# Mutations in a minibinder against a bacterial AhpC/TSA domain protein

The binder covers a target surface formed by an exposed strand, its flanking loops and a neighboring hydrophobic patch at the start of a helix, with charged residues around the rim. The target is a bacterial alkyl hydroperoxide reductase subunit C/thiol specific antioxidant domain-containing protein.

Target sequence: MTDPMIAVGDRIVDFTLEDLGGRRIETRRFYLRRGLVLVFLHEWPCADCLAYLRRISSLADEIARARSQLLAIIPLGRTLAVHWPGDEPPPFPLLLTEGEELHRRFGLLDGAGRPVAAVIVTDDTGTVWEIWRTGDQHDLPDQLDLLETVEYVSYQCPECWDRQRWP

Starting binder, 80 residues: MKRNIPISSKRLGLDYTIIVDTERNTIVAKDEDGPYYLPVFLTRLIYSRASTPEEYERQIEEHRDEIEEELEEAIEALSQ

Backbone model:
Amino acid sequence: MTDPMIAVGDRIVDFTLEDLGGRRIETRRFYLRRGLVLVFLHEWPCADCLAYLRRISSLADEIARARSQLLAIIPLGRTLAVHWPGDEPPPFPLLLTEGEELHRRFGLLDGAGRPVAAVIVTDDTGTVWEIWRTGDQHDLPDQLDLLETVEYVSYQCPECWDRQRWP
Amino acid sequence: MKRNIPISSKRLGLDYTIIVDTERNTIVAKDEDGPYYLPVFLTRLIYSRASTPEEYERQIEEHRDEIEEELEEAIEALSQ
């Protein structure tokens, strides 16, 4: 039995994962500081997954300027070699899970219990504004769709909203 | 600090360089397609058993089969 899928309007489940160098990244530290772009992968190694991360890697600076942080989540990644082509390191953290529990908590396991890829955009309170997942009627967002969503959400953040309300 | 250990692999049919980066706590195998970050568990194991350049080289050689098994799997999957 799987957990219900996370939905727009929900707050994300707080979690902590390690990146490629073993640095702990705690999502609750972004509360009231940054929105999140959570990129859940379904498999690794995976050429299509790598190609996708490479395509959206060009957005890293623009996402940061929109007061958001992209975090890529590689299932079972603690046991894997992770390829990132070129001389430049990944422009966002690649977070490594030990198992499938995080995907389960987000409702991102299929009927066979295997991870499903998804992109989830939150505001700086961790509230979900948009979800894309494989297996729905839509594939994962391209760079334009993702950036437009992140920028739209950043204008709705409590800090930005308060500034717009006063004269 | 960085330590570069060049390797010529008959098993993989290619040359690569192991780069130990103690500031980032990573170990990468780098060939023409760029770096492959080794599994975190293996990286931590190597760091736990080595502190000198000679010890790092010994640990890399001691775990070479495991390193190349992981590289081979990643290379094959990504060449599709």

All structures and binding outcomes here come from computation rather than experiment. Each mutant is compared with the parent sequence, meaning the best design so far. Residues belong to the binder unless marked as the target's.

## p.Pro35Met and p.Val40Gln

How do p.Pro35Met and p.Val40Gln affect binding strength?

Result: Predicted binding strength decreases sharply. In the parent sequence, strand residue Pro35 pairs its backbone with target Trp84, while Val40, in the first helix, hydrogen-bonds to the backbone of target Arg78 and touches target Leu96. The mutant cannot be placed reliably, and neither mutation can be blamed alone.

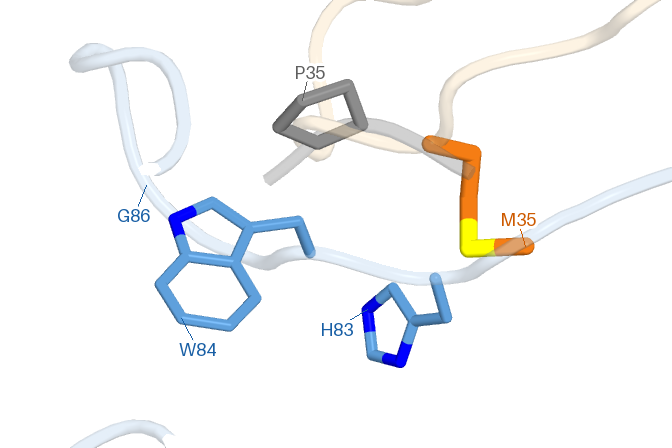
p.Pro35Met beside target His83, Trp84 and Gly86, with the old side chain gray, the new one orange and target residues blue. Throughout, dashed lines are the polar contacts of just the one model drawn; some don't hold up in repeat predictions, and the text doesn't count them.

## p.Arg24Glu and p.Tyr36Met

Do p.Arg24Glu and p.Tyr36Met leave the target bound more firmly?

Result: No, less firmly, by prediction. Loop residue Arg24 only grazes target Gly21, whereas strand residue Tyr36 rests against target His83. Losing that aromatic contact may matter, but the mutant's binding position is uncertain.

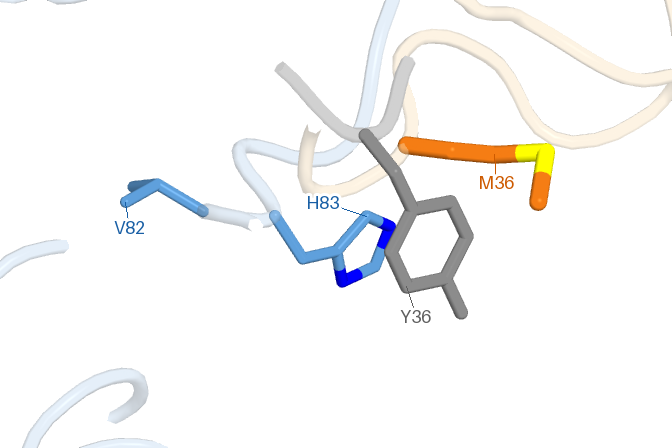
p.Tyr36Met overlaid on the parent's pose, near target Val82 and His83.

## p.Pro35Asn and p.Leu78Asp

Do p.Pro35Asn and p.Leu78Asp weaken the interaction?

Result: Yes, they greatly weaken the modelled interaction. Leu78, in the second helix, lies against target Ala47, Leu50 and His83. A carboxylate probably suits this largely nonpolar patch poorly, although Pro35 also changes and no dependable complex emerges.

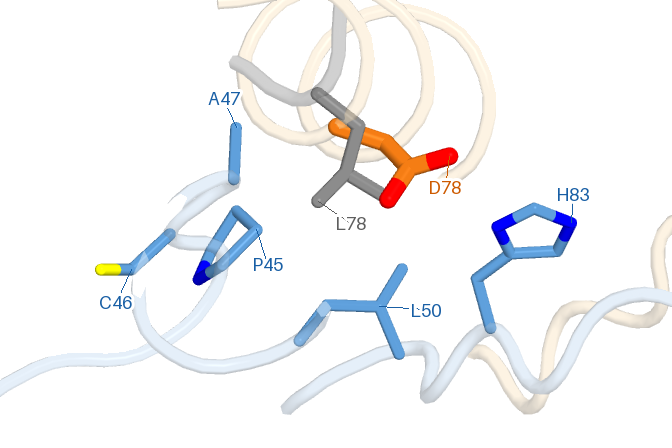
p.Leu78Asp overlaid on the parent's pose, near target Ala47, Leu50 and His83.

## p.Tyr56Phe

Does the p.Tyr56Phe mutant lose or gain affinity?

Result: Neither gain nor loss is predicted. Neither ring makes lasting target contact from this second-helix position, so the hydroxyl appears dispensable. Elsewhere, Leu78 trades target Leu50 for target Pro45.

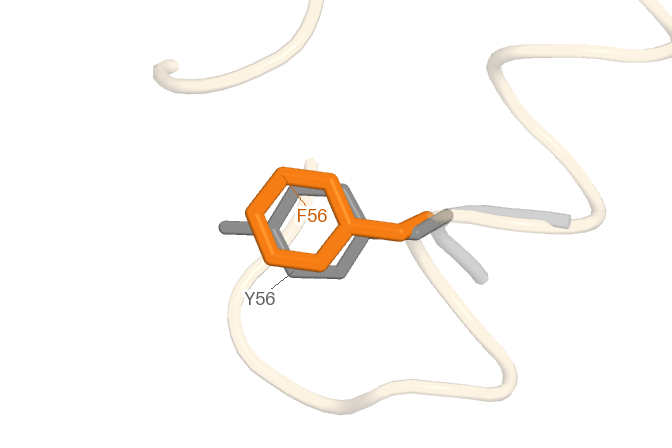
p.Tyr56Phe, with no target residue close enough to draw.

## p.Glu70Trp

What impact does p.Glu70Trp have on binding strength?

Result: Computed binding strength is essentially unaffected. From the second helix, Glu70 skims target Thr79, Leu80 and Ala81, and tryptophan makes no firmer contact despite its bulk. Pro39 loses its contact with target Ala81, and Val40 its backbone bond to target Arg78, at no evident cost.

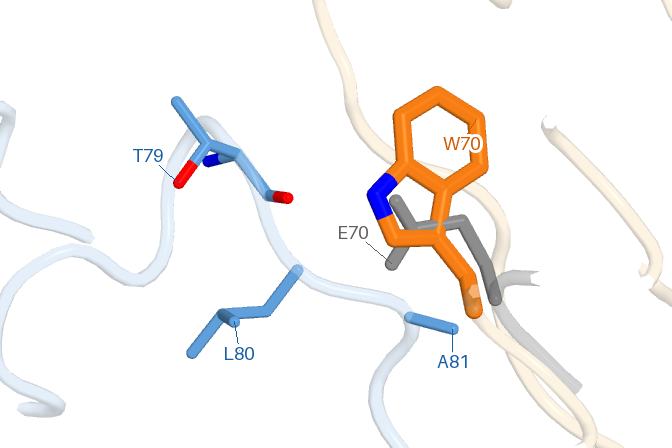
p.Glu70Trp near target Thr79, Leu80 and Ala81.

## p.Glu73Met and p.Ala74Val

Is the target held more firmly with p.Glu73Met and p.Ala74Val?

Result: Yes, far more firmly in the prediction, and both mutations enter the parent sequence. The old second-helix residues hardly reach the target. Now Met73 meets target Thr79, and Val74 sits against target Thr79 and Ala81. Nearby, Val40 gains target Gly22 but loses its backbone bond, and Phe41 shifts from target Thr79 to Leu80. Added nonpolar packing plausibly explains the pair's benefit.

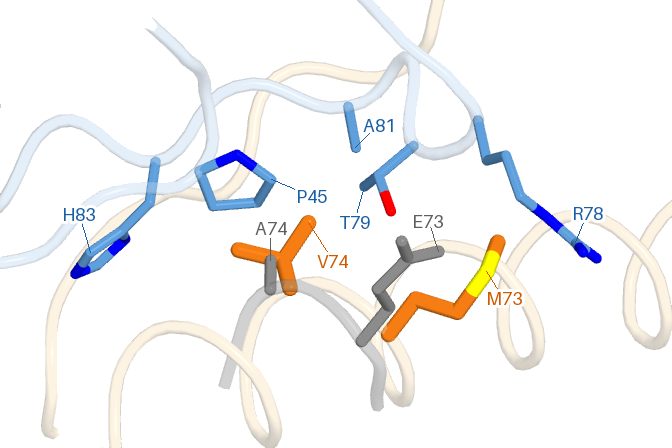
p.Glu73Met and p.Ala74Val near target Pro45, Thr79 and Ala81.

## p.Asn25His and p.Pro35Ile

Is the interaction weakened by p.Asn25His and p.Pro35Ile?

Result: Yes, it is predicted to be much weaker. Strand residue Asn25 leans on target Gly21, which histidine only brushes. Ile35 keeps the backbone bond to target Trp84 and reaches target Glu88, but loses proline's packing against that tryptophan and its bond to target His83. Either mutation could contribute.

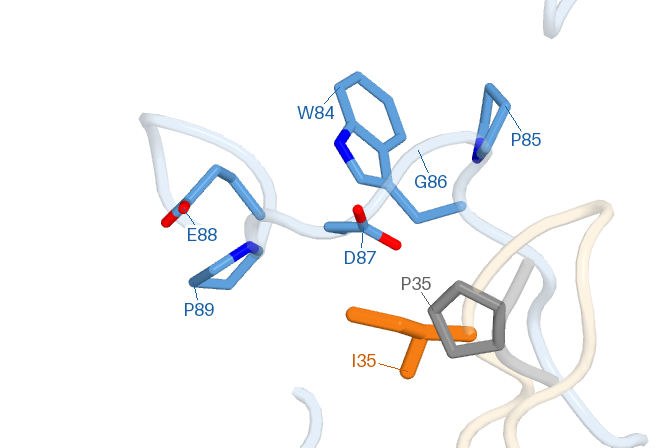
p.Pro35Ile beside target Trp84 through Pro89.

## p.Pro35Ser

Is affinity gained or lost with p.Pro35Ser?

Result: The mutant loses predicted affinity. Serine preserves backbone pairing with target Trp84 but not the packing, and both it and Asp33 lack the former backbone bonds to target His83. Proline's ring probably supplies a useful shape as well as a restrained backbone.

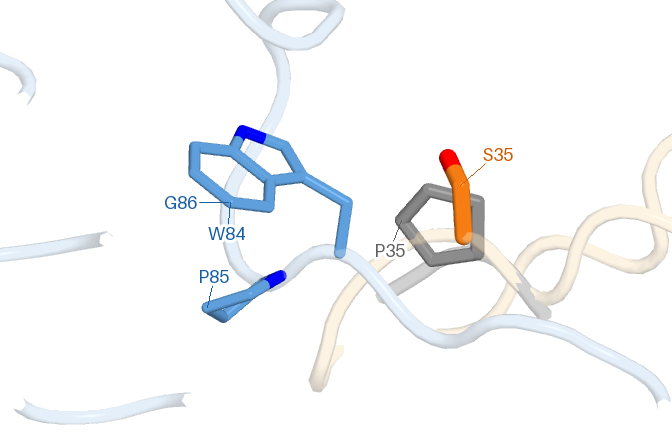
p.Pro35Ser beside target Trp84, Pro85 and Gly86.

## p.Pro35Ile and p.Tyr36Trp

What happens to binding strength with p.Pro35Ile and p.Tyr36Trp?

Result: Modelled binding strength falls steeply. Trp36 contacts target His83 as tyrosine does, while Ile35 again gives up the bond to target His83 and packing against target Trp84. Proline loss is the likelier cause, though the tryptophan is never tested alone.

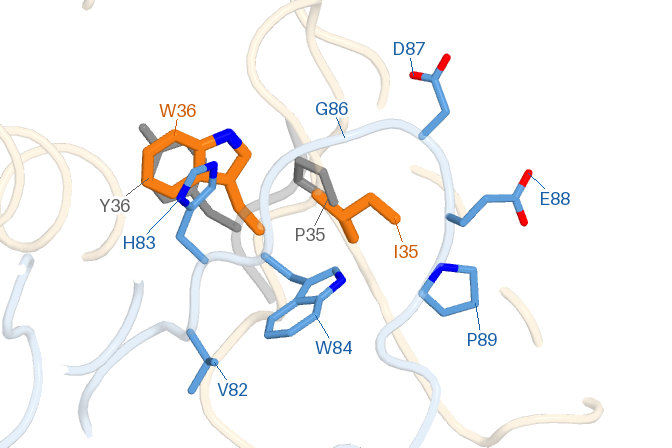
p.Pro35Ile and p.Tyr36Trp near target His83, Trp84 and Glu88.

## p.Leu78Met

Does p.Leu78Met give a firmer hold on the target?

Result: No, a much looser hold is expected. Both side chains touch target Pro45, Cys46 and Ala47, but methionine exchanges target His83 for Leu50. Hydrogen bonds from Pro35 to target His83 and Glu70 to target Ala81 also disappear. Leucine's shape seems to matter beyond its hydrophobicity.

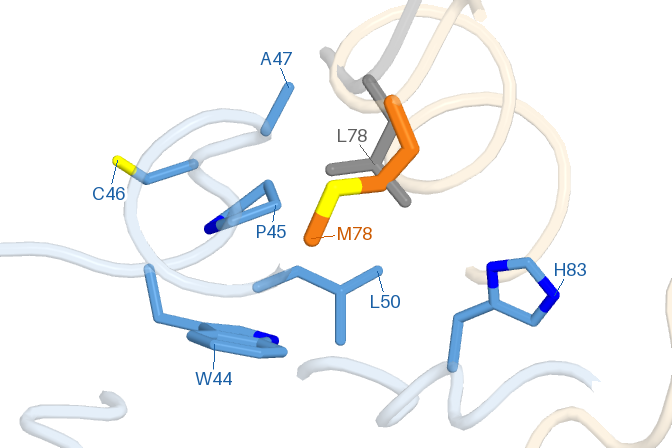
p.Leu78Met among target Pro45, Cys46, Ala47, Leu50 and His83.

## p.Val74Asn

Does p.Val74Asn weaken the interaction?

Result: Yes, the computed interaction weakens greatly. Asparagine touches target Pro45 and bonds to the backbone of target Ala81, but forfeits valine's packing against target Thr79 and Ala81. The new bond probably fails to repay the cost of taking an amide out of water.

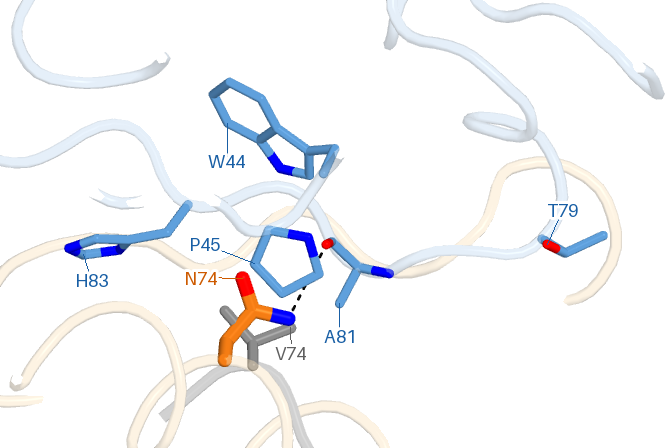
p.Val74Asn near target Pro45, Thr79 and Ala81.

## p.Glu70Asn

Does p.Glu70Asn raise or lower affinity relative to the parent sequence?

Result: Predicted affinity rises, and the mutation is carried forward. In this parent, Glu70 hydrogen-bonds to the target backbone at Leu80 and Ala81. Asn70 bonds at target Thr79 and Ala81, still resting against target Leu80. A neutral amide that both donates and accepts hydrogen bonds may suit exposed backbone better, even though Met73 loses its packing against target Thr79.

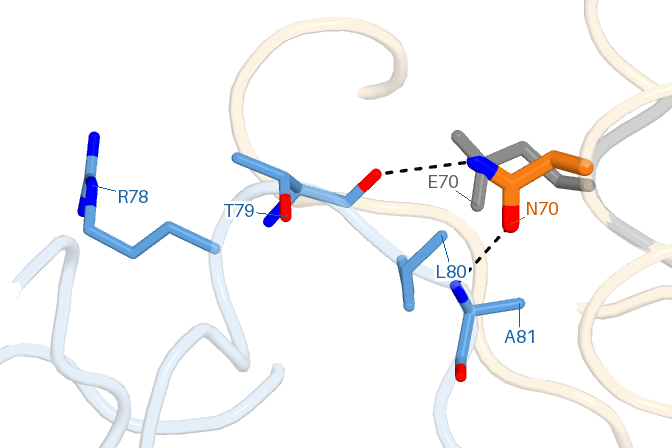
p.Glu70Asn beside target Thr79, Leu80 and Ala81.

## p.Phe41Pro

How does p.Phe41Pro change binding strength?

Result: Expected binding strength drops sharply. Phe41 only grazes target Arg78 and Thr79 here, so lost contacts explain little. The mutant has no reliable placement; proline may distort the first helix.

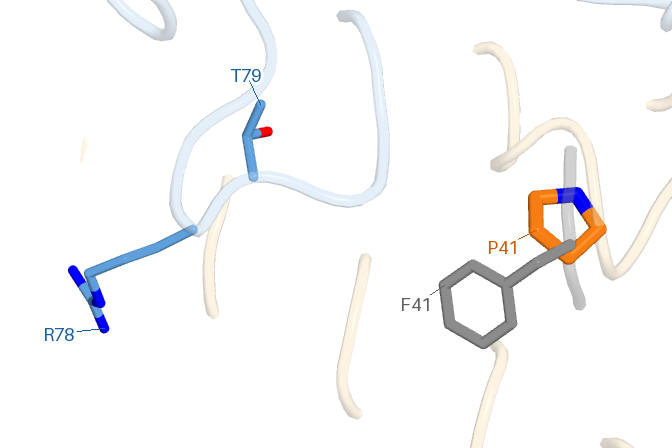
p.Phe41Pro near target Arg78 and Thr79.

## p.Phe41His and p.Leu78Val

Do p.Phe41His and p.Leu78Val leave the target more firmly bound?

Result: No, less firmly, as modelled. His41 settles against target Thr79, but Val78, while touching target Leu50 and His83, loses target Pro45, Cys46 and Ala47. Valine's shorter reach is a plausible cause, though the two effects are not separated.

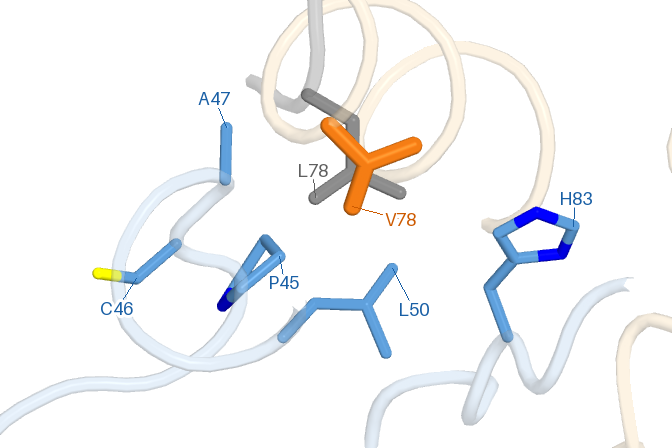
p.Leu78Val near target Pro45, Cys46, Ala47, Leu50 and His83.

## p.Arg24Ala and p.Asp31Met

Do p.Arg24Ala and p.Asp31Met weaken the interaction?

Result: No, the predicted interaction tightens, and both loop mutations are kept. Before and after, position 24 merely brushes target Gly21 and position 31 has no persistent target contact. Asp33 gains a hydrogen bond and packing with target His83, suggesting an indirect effect that cannot be assigned to either mutation.

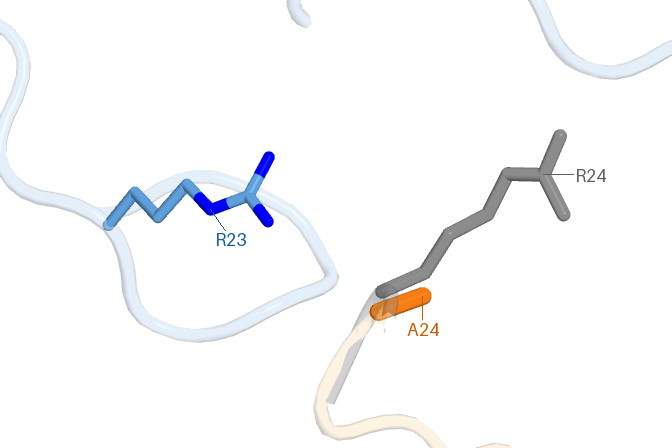
p.Arg24Ala near target Arg23.

## p.Arg44Lys

Does the p.Arg44Lys mutant gain or lose affinity?

Result: Neither, by prediction. From the first helix, both residues form a salt bridge with target Glu18 and lie near the like-charged target Arg78. Either positive group appears adequate.

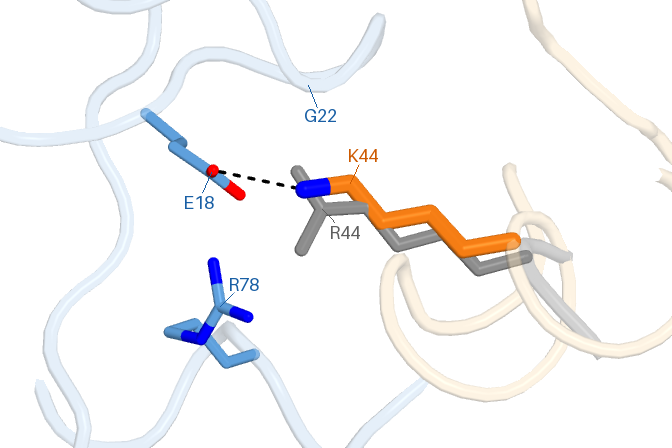
p.Arg44Lys near target Glu18, Gly22 and Arg78.

## p.Ala24Glu and p.Arg44Lys

What is the impact of p.Ala24Glu with p.Arg44Lys on binding strength?

Result: Computed binding strength stays about the same, so neither is kept. Glu24 adds a salt bridge with target Arg23, while Lys44 retains target Glu18 and is no longer close to target Arg78. Water may screen these peripheral charges enough to blunt any benefit.

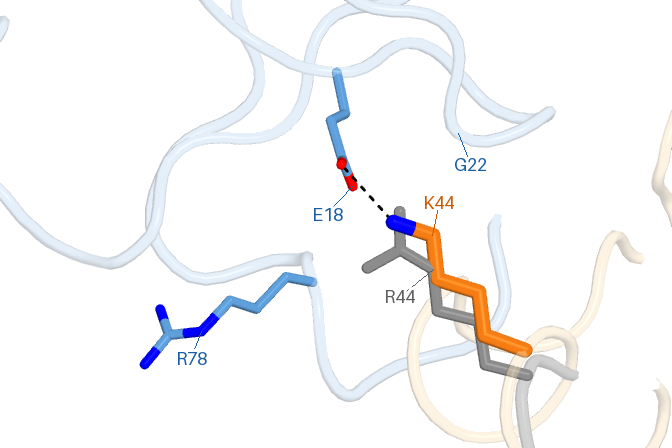
p.Arg44Lys in the double mutant, near target Glu18, Gly22 and Arg78.

## The best design and what the target wants

Best design: MKRNIPISSKRLGLDYTIIVDTEANTIVAKMEDGPYYLPVFLTRLIYSRASTPEEYERQIEEHRDEIEENLEMVIEALSQ

It carries p.Arg24Ala, p.Asp31Met, p.Glu70Asn, p.Glu73Met and p.Ala74Val. Its interface is confidently modelled, and its predicted binding is far stronger than the starting binder's.

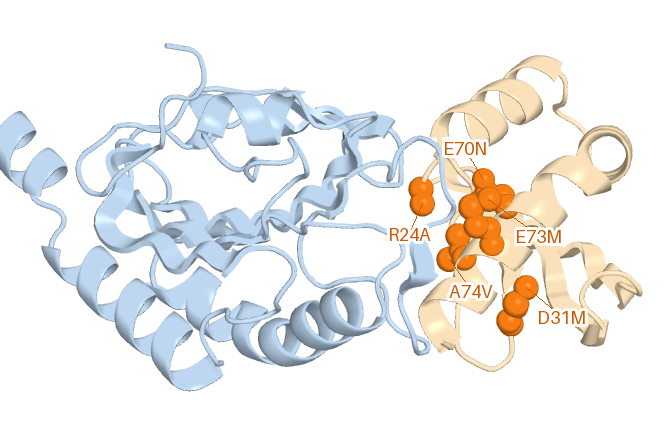
The final complex, with the target pale blue, the binder pale orange and the mutated side chains as orange spheres.

The predictions favor a binder strand that pairs with target Val82 and Trp84 through Tyr37 and Pro35, with aromatic Tyr36 and Tyr37 against target His83 and Leu20, respectively. Pro39 covers target Thr79 through Ala81, and Asp33 bonds to target His83. At the rim, Lys30 meets target Asp87, and arginine or lysine at 44 meets target Glu18.

On the second helix, they favor a small amide at 70 for the target's exposed backbone, the nonpolar Met73 and Val74 pair, and leucine at 78 for the patch around target Pro45. Ala24 and Met31 are favored together, apparently indirectly. The predictions disfavor replacing Pro35, putting proline at 41, placing a polar amide at 74, or changing the shape or charge of Leu78.